Designing a Minibinder for a Nocardiopsis Roadblock Protein

The target is a putative regulator of Ras-like GTPase activity from Nocardiopsis, a member of the Roadblock/LC7/MglB family. Its binding site combines a largely polar loop, a neighbouring helix and a hydrophobic stretch near the C-terminus.

Target sequence: MAEHTPSPPRTVPDLLSDFVHTTPGADHVVVFTHDSLVHAYSSGLSMQHAEQWSALLGGLWSMADRWARVVDRGACDHILHKDQAGRVLILPATPGCGIGLLLSADADIKKVAFAAQTFVDSLGSRLPQEVPTTVGAALHLRGERAA

The starting binder is a helical protein of 85 residues: SDEELDEILFEYVNKALSRLSDPFFQSILYNNLQAHLLRVASKAPDKEKAIKRVRRVMKRVRKDRYEVMKRRGELEKWYEIFGRQ

Here is the predicted structure of the unmutated complex.
């Protein structure tokens, strides 16, 4: 089959933007790696804000996950944080990254959480699964040192 | 070499921090990166060597930025980013 589609597959940022546009109450979505760096974010958010938010989201997740281990409760399952404007929902996406959603005050939390989990599952291998290759090499994790 | 691996990690951390300009967020990211790298290092086959590398690199990042900020008269920013160690 020489050609079956005239356009390239949709990117993760495009899929994040579609999720926001089709999910009532979801204002912004950011995928962050566990080093608290931004991986992708929905349209309408500047790169500067996405980077700042990823630092915060990663910090919240890291602390909650550490808490669970310290008190022998396993790992963090999710975070739902309520503020004066709405809620922030943080979910695991892959072993290498999480996803943060900024939700409006009138968001239906149960519906949004279900939609977000379904969406994350659909992304699968399109998201980072492990630490960056350079970090793995520097710490001699699983990668071989190559020339 | 150990020096080459240190440099790789040092460049990674510095590049990450340099994406942020606000000291408040730089402080958060610095602490997150340290915690993350120590957790990853604890899973390495030679975890003691990996952990030592992370600690050495994170200290070097603090010291290098101290000298830069001192020359610029910006030590207040340095303490905002790193002073909670």
């Amino acid at each position: 089959m020489a050609e079956h589609t005239p356009s390239p597959p949709r990117t993760v940022p495009d899929l994040l933007s579609d999720f926001v546009h089709t999910t009532p109450g979801a204002d912004h979505v950011v995928v962050f790696t566990h080093d608290s760096l931004v991986h992708a974010y929905s349209s309408g958010l500047s790169m500067q804000h996405a980077e700042q938010w990823s630092a915060l989201l990663g910090g919240l997740w890291s602390m909650a996950d550490r808490w669970a281990r310290v008190v022998d409760r396993g790992a963090c399952d999710h975070i739902l944080h309520k503020d004066q404007a709405g809620r922030v929902l943080i979910l695991p996406a892959t072993p290498g990254c999480g996803i943060g959603l900024l939700l409006s005050a009138d968001a239906d939390i149960k519906k949004v959480a279900f939609a977000a989990q379904t969406f994350v599952d659909s992304l699968g291998s399109r998201l980072p699964q492990e630490v960056p290759t350079t970090v793995g090499a520097a710490l001699h994790l699983r990668g071989e040192r190559a020339a | 070499s150990d020096e080459e691996l240190d440099e790789i990690l040092f460049e990674y951390v510095n590049k990450a921090l340099s994406r942020l300009s606000d000291p408040f967020f730089q402080s958060i990211l610095y602490n997150n990166l340290q915690a993350h790298l120590l957790r990853v290092a604890s899973k390495a086959p030679d975890k003691e060597k990996a952990i030592k590398r992370v600690r050495r690199v994170m200290k070097r990042v603090r010291k290098d930025r101290y000298e830069v900020m001192k020359r610029r008269g910006e030590l207040e920013k340095w303490y905002e980013i790193f002073g909670r160690q």

The binder's first two helices meet the target loop at H34 to L37 and the target helix around E51 to L56, while all three helices contribute contacts with the target stretch from V131 to L141. Every structure and binding effect here is computed rather than measured. Each step makes replacements in the template, the best binder so far.

Step 1. The predicted outcome of L29->F is a greatly destabilized complex. In the binder's second helix, L29 rests against target S36 and L37. With phenylalanine there, the binder cannot be placed reliably on the target, which suggests that the space beside this loop is too tight for a rigid ring. The template keeps L29.

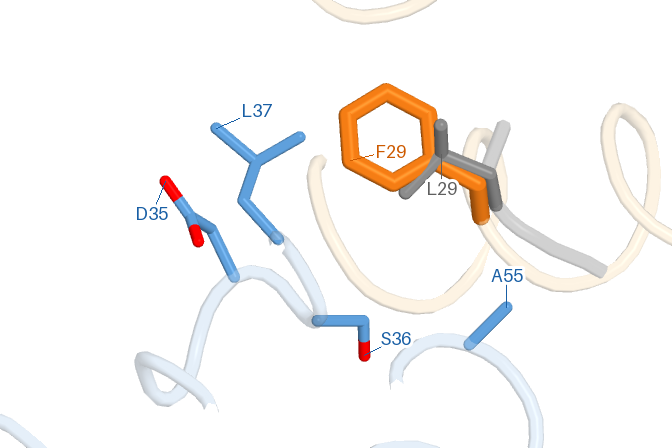
L29->F, with the old side chain in gray, the new one in orange, and target D35, S36, L37 and A55 in blue. Dashes in these pictures mark polar contacts in a single prediction; only those that persist from model to model count as bonds in the text.

Step 2. Binding-wise, the L9->F/R19->G variant is predicted to be severely impaired. In the first helix, L9 grazes target A138 and L139, whereas F9 finds no lasting partner. Glycine removes the salt bridge from R19 to target E51, and binder L5, I8 and H36 also lose packing. The missing charge pair and glycine's tendency to loosen helices are plausible causes, but the two replacements cannot be judged separately. Neither is kept.

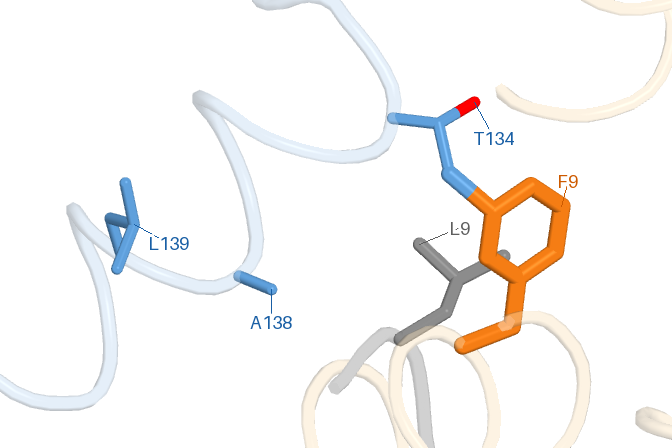
L9->F beside target T134, A138 and L139.

Step 3. The thing to know about F25->V is that it weakens the modelled interaction. Near the start of the second helix, F25 lies against target Q52 and L56, but the shorter valine reaches only Q52. Binder L20, I28 and N32 lose packing too, although Y12 gains target P132. The ring probably helps seat this region on the target helix, and it stays.

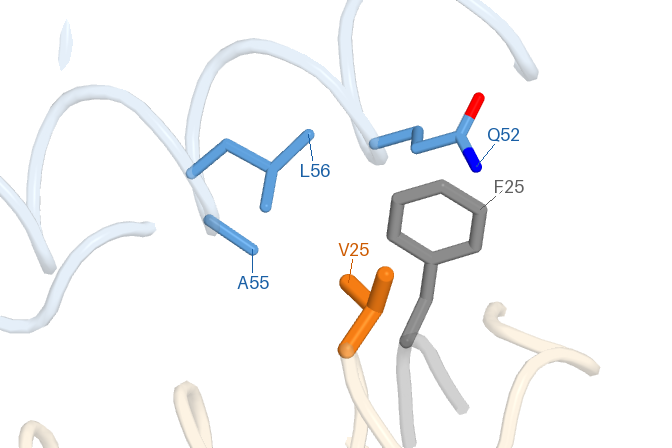
F25->V with target Q52, A55 and L56.

Step 4. For L5->F, binding is expected to hold. Near the binder's N-terminus, L5 contacts target A138 and H140. Phenylalanine keeps both and adds target A137, yet the extra contact brings no evident benefit. The template is unchanged.

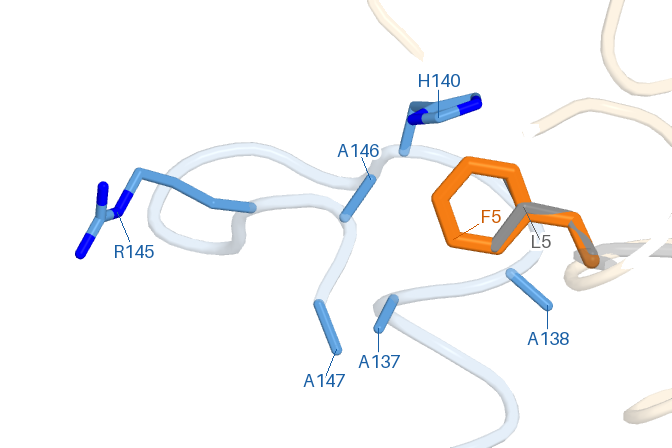
L5->F among target A137, A138, H140 and R145.

Step 5. The L5->N/F25->S replacement reduces predicted affinity. N5 still meets target A138 and forms a hydrogen bond to H140, but S25 only brushes target Q52 and A55. The salt bridge from binder R19 to target E51 also disappears, along with some packing by binder L20 and A50. Step 3 makes loss of the ring the likelier cause, though N5 may contribute. Both replacements are dropped.

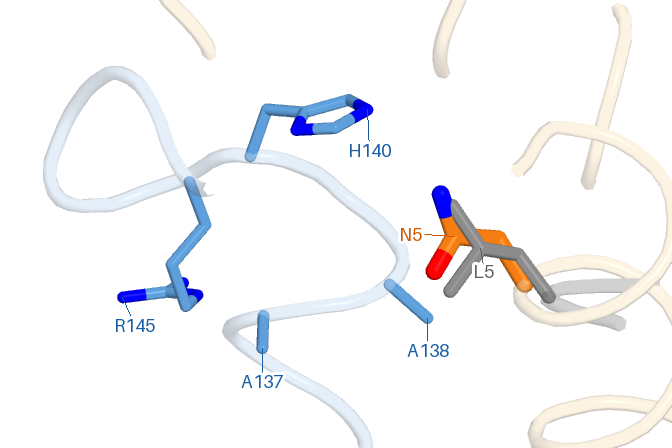
L5->N near target A137, A138, H140 and R145.

Step 6. Computed binding strength for H36->K/R39->W is far lower than for the template. In the second helix, H36 nestles against target H34 and D35 and hydrogen-bonds to the H34 backbone. Binder R39 hydrogen-bonds to target S62, close to the like charge of target R69. The variant has no dependable bound arrangement, so the damage cannot be traced to either replacement, and the template stands.

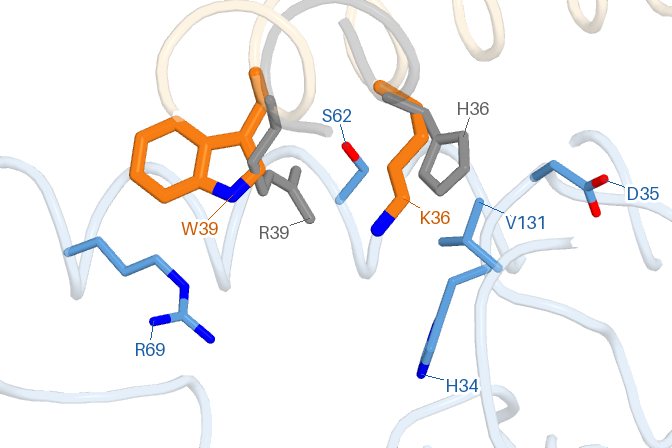
H36->K/R39->W with target H34, D35, S62, R69 and V131.

Step 7. The modelled outcome of H36->R is strong destabilization of the complex. Here, replacing the histidine that sits on target H34 and D35 is enough to leave the binder's placement uncertain. A long, positively charged side chain apparently cannot stand in for a compact ring, even beside an acidic target residue. H36 remains.

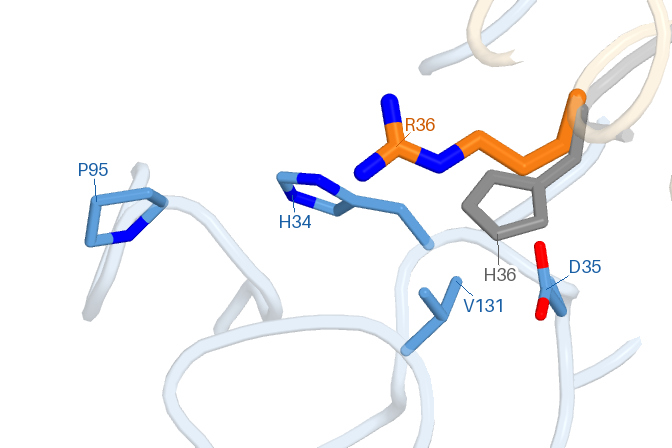
H36->R beside target H34, D35, P95 and V131.

Step 8. In predicted binding, the L29->Q variant is improved. Glutamine gives up leucine's contact with target L37, keeps S36 and adds a hydrogen bond to the backbone of D35. Loops often expose backbone groups, and a slender, flexible amide seems able to reach one where phenylalanine is poorly tolerated. This variant becomes the template.

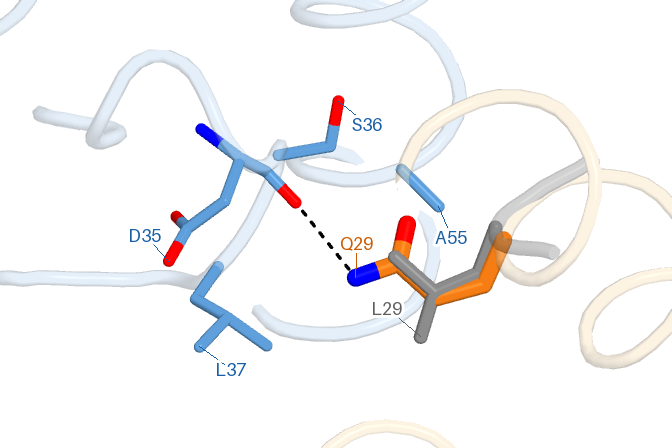
L29->Q with target D35, S36, L37 and A55.

Step 9. The main point about I8->E/P45->A is that it weakens the predicted interaction. I8, in the first helix, lies against target T134 and A138, whereas E8 merely skims target R142. In a binder loop, P45 contacts target L141, but A45 has no consistent partner. Lost nonpolar packing at either position may outweigh a new hydrogen bond from binder Q29 to the backbone of target S36. The pair is discarded.

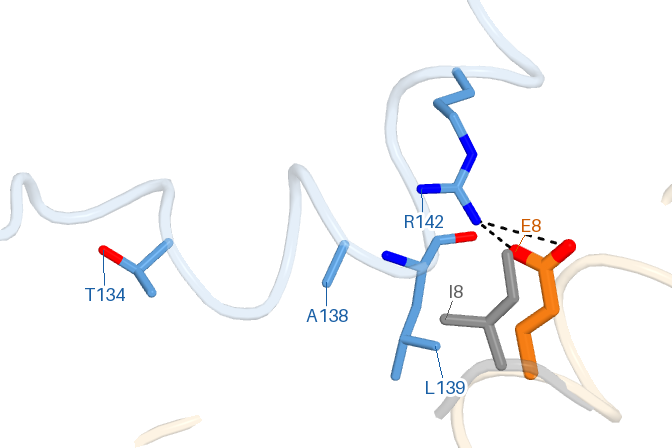
I8->E near target T134, A138, L139 and R142.

Step 10. For F25->M/H36->K, the model expects binding to fall sharply. The binder loses the ring on target Q52 and L56 together with the ring on target H34 and D35, and no convincing complex emerges. This agrees with earlier losses at both positions, without showing how methionine would fare alone. The template is retained.

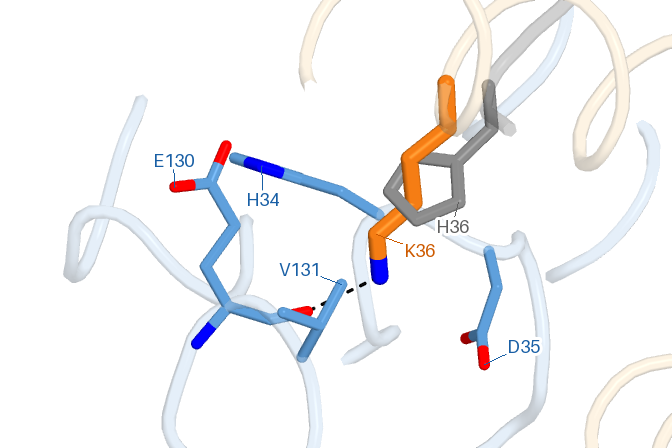
H36->K with target H34, D35, E130 and V131.

Step 11. The F25->Q/I28->L replacement greatly reduces computed affinity. F25 and I28 sit about a helical turn apart and together cover target Q52, A55 and L56. Making one polar and changing the other's branching may spoil this shared surface, but the variant's placement is too uncertain to show how. Neither is carried forward.

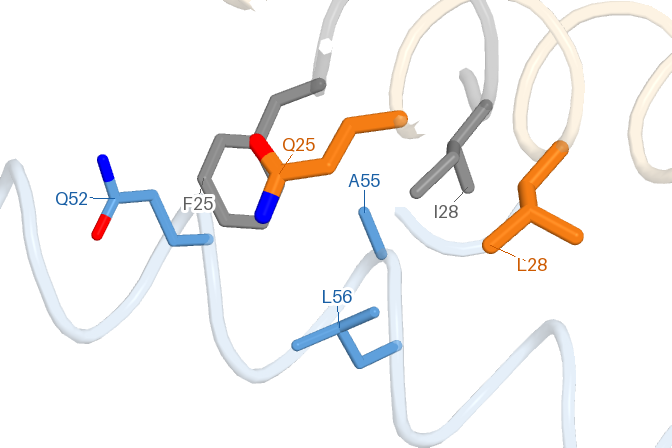
F25->Q/I28->L beside target Q52, A55 and L56.

Step 12. Predicted binding strength for H36->F/V40->L is higher than for the template. F36 forfeits histidine's hydrogen bond but stays against target H34 and D35 and reaches V131. One turn along, L40 keeps valine's contacts with target V131 and L141 but loses L139, as do binder A50 and V54. Binder L9 gains target V135 and A138. A nonpolar ring plausibly suits the junction of loop and hydrophobic stretch, although the gain belongs to the pair. Both enter the template.

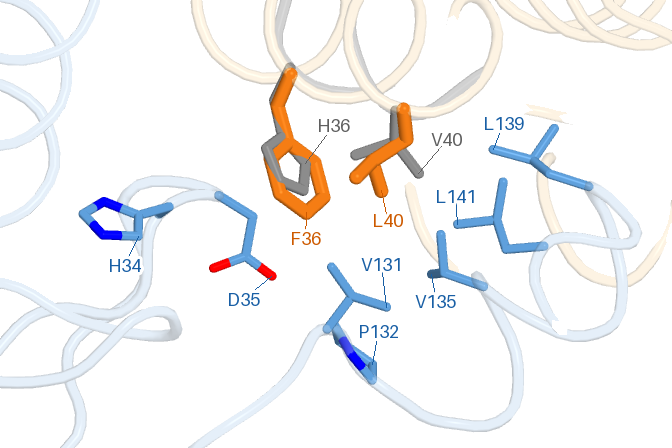
H36->F/V40->L among target H34, D35, V131, L139 and L141.

Step 13. The computed outcome of L5->G is a complex of about the same stability. Leucine's packing against target A138 and H140 shrinks to a glancing contact with A138. Since both enlarging and removing this side chain make little difference, it probably contributes little. The template keeps L5.

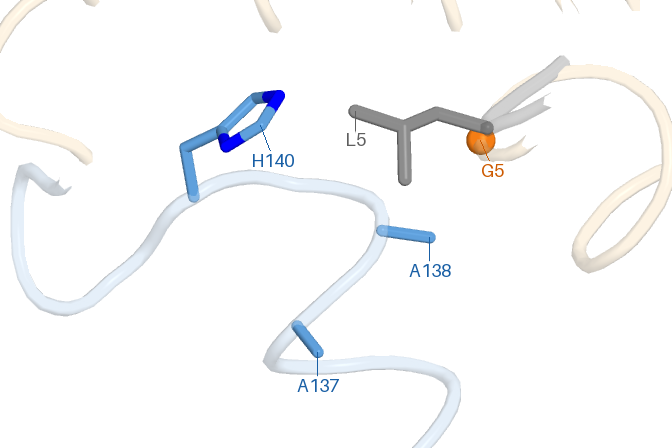
L5->G near target A137, A138 and H140.

Step 14. Binding-wise, the L37->M variant is predicted to be essentially unchanged. Binder L37, in the second helix, makes only marginal contact with target V135 and L139, and the more flexible methionine does the same. Leucine stays.

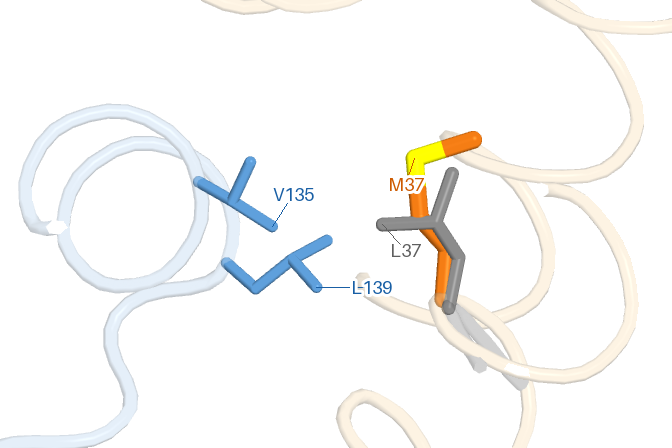
Binder L37->M with target V135 and L139.

Step 15. The thing to know about L40->A is that it strengthens the modelled interaction. Leucine presses against target V131 and L141, while alanine only grazes L139 and L141. However, binder F36 now reaches target P132 and V135, and binder Y12 also gains P132, while binder I8, L9 and L33 lose some packing. The small side chain may let the target's hydrophobic stretch settle closer to these aromatic rings. A40 joins the template.

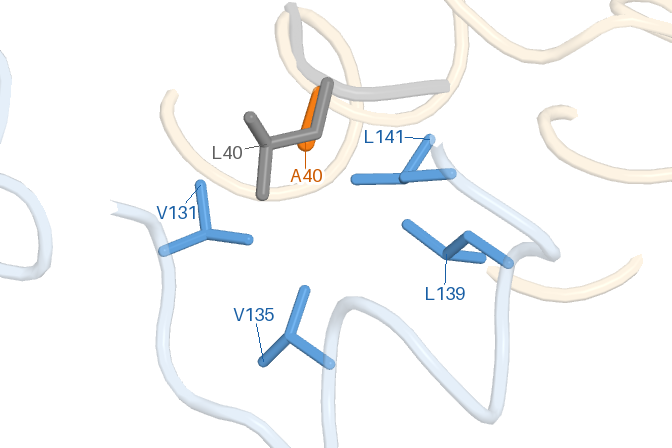
L40->A beside target V131, V135, L139 and L141.

Step 16. For R53->K, the model expects binding to hold. In the third helix, R53 donates a hydrogen bond to the backbone of target A138, whereas lysine simply rests against that residue. With the charge preserved, this hydrogen bond appears dispensable. The template keeps R53.

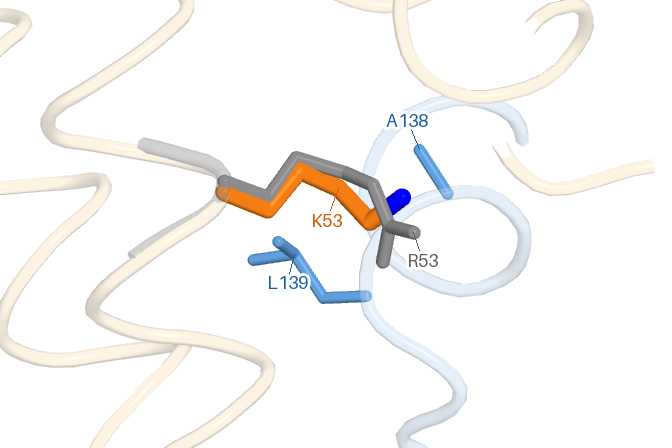
R53->K with target A138 and L139.

The best design overall is the template from step 15, which differs from the start by L29->Q/H36->F/V40->A. It is predicted to bind far better than the starting binder, and its interface is modelled with confidence.

Final sequence: SDEELDEILFEYVNKALSRLSDPFFQSIQYNNLQAFLLRAASKAPDKEKAIKRVRRVMKRVRKDRYEVMKRRGELEKWYEIFGRQ

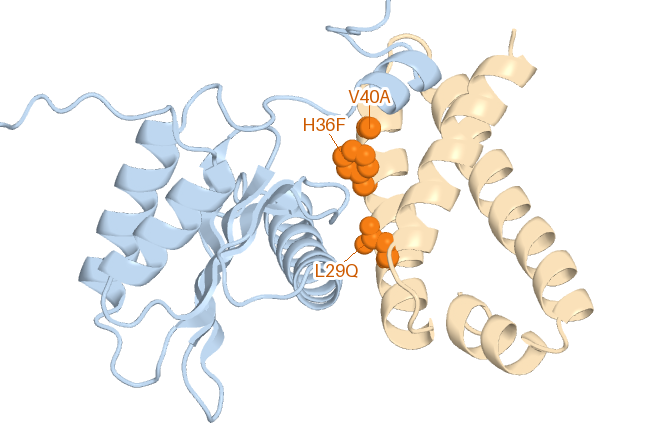
The whole final complex, with the target in pale blue, the binder in pale orange and the side chains from L29->Q/H36->F/V40->A as orange spheres.

The predictions favor an interface built around the binder's second helix. It carries phenylalanine at 25 against target Q52 and L56, and glutamine at 29 to hydrogen-bond to the target loop's backbone. Phenylalanine at 36, paired with a small alanine at 40, spans that loop and target V131, P132 and V135. Supporting contacts, whose individual worth is untested, run from binder I8 to target T134, Y12 to D35, R19 to E51, I28 to A55 and N32 to S36. Binder positions 5, 37 and 53 tolerate the single replacements tried.

The predictions disfavor a bulky ring at binder position 29, a long positive side chain at 36 and loss of the ring at 25. At 40 they prefer alanine to leucine, which suggests that leaving room for neighbouring rings can be worth more than a direct contact.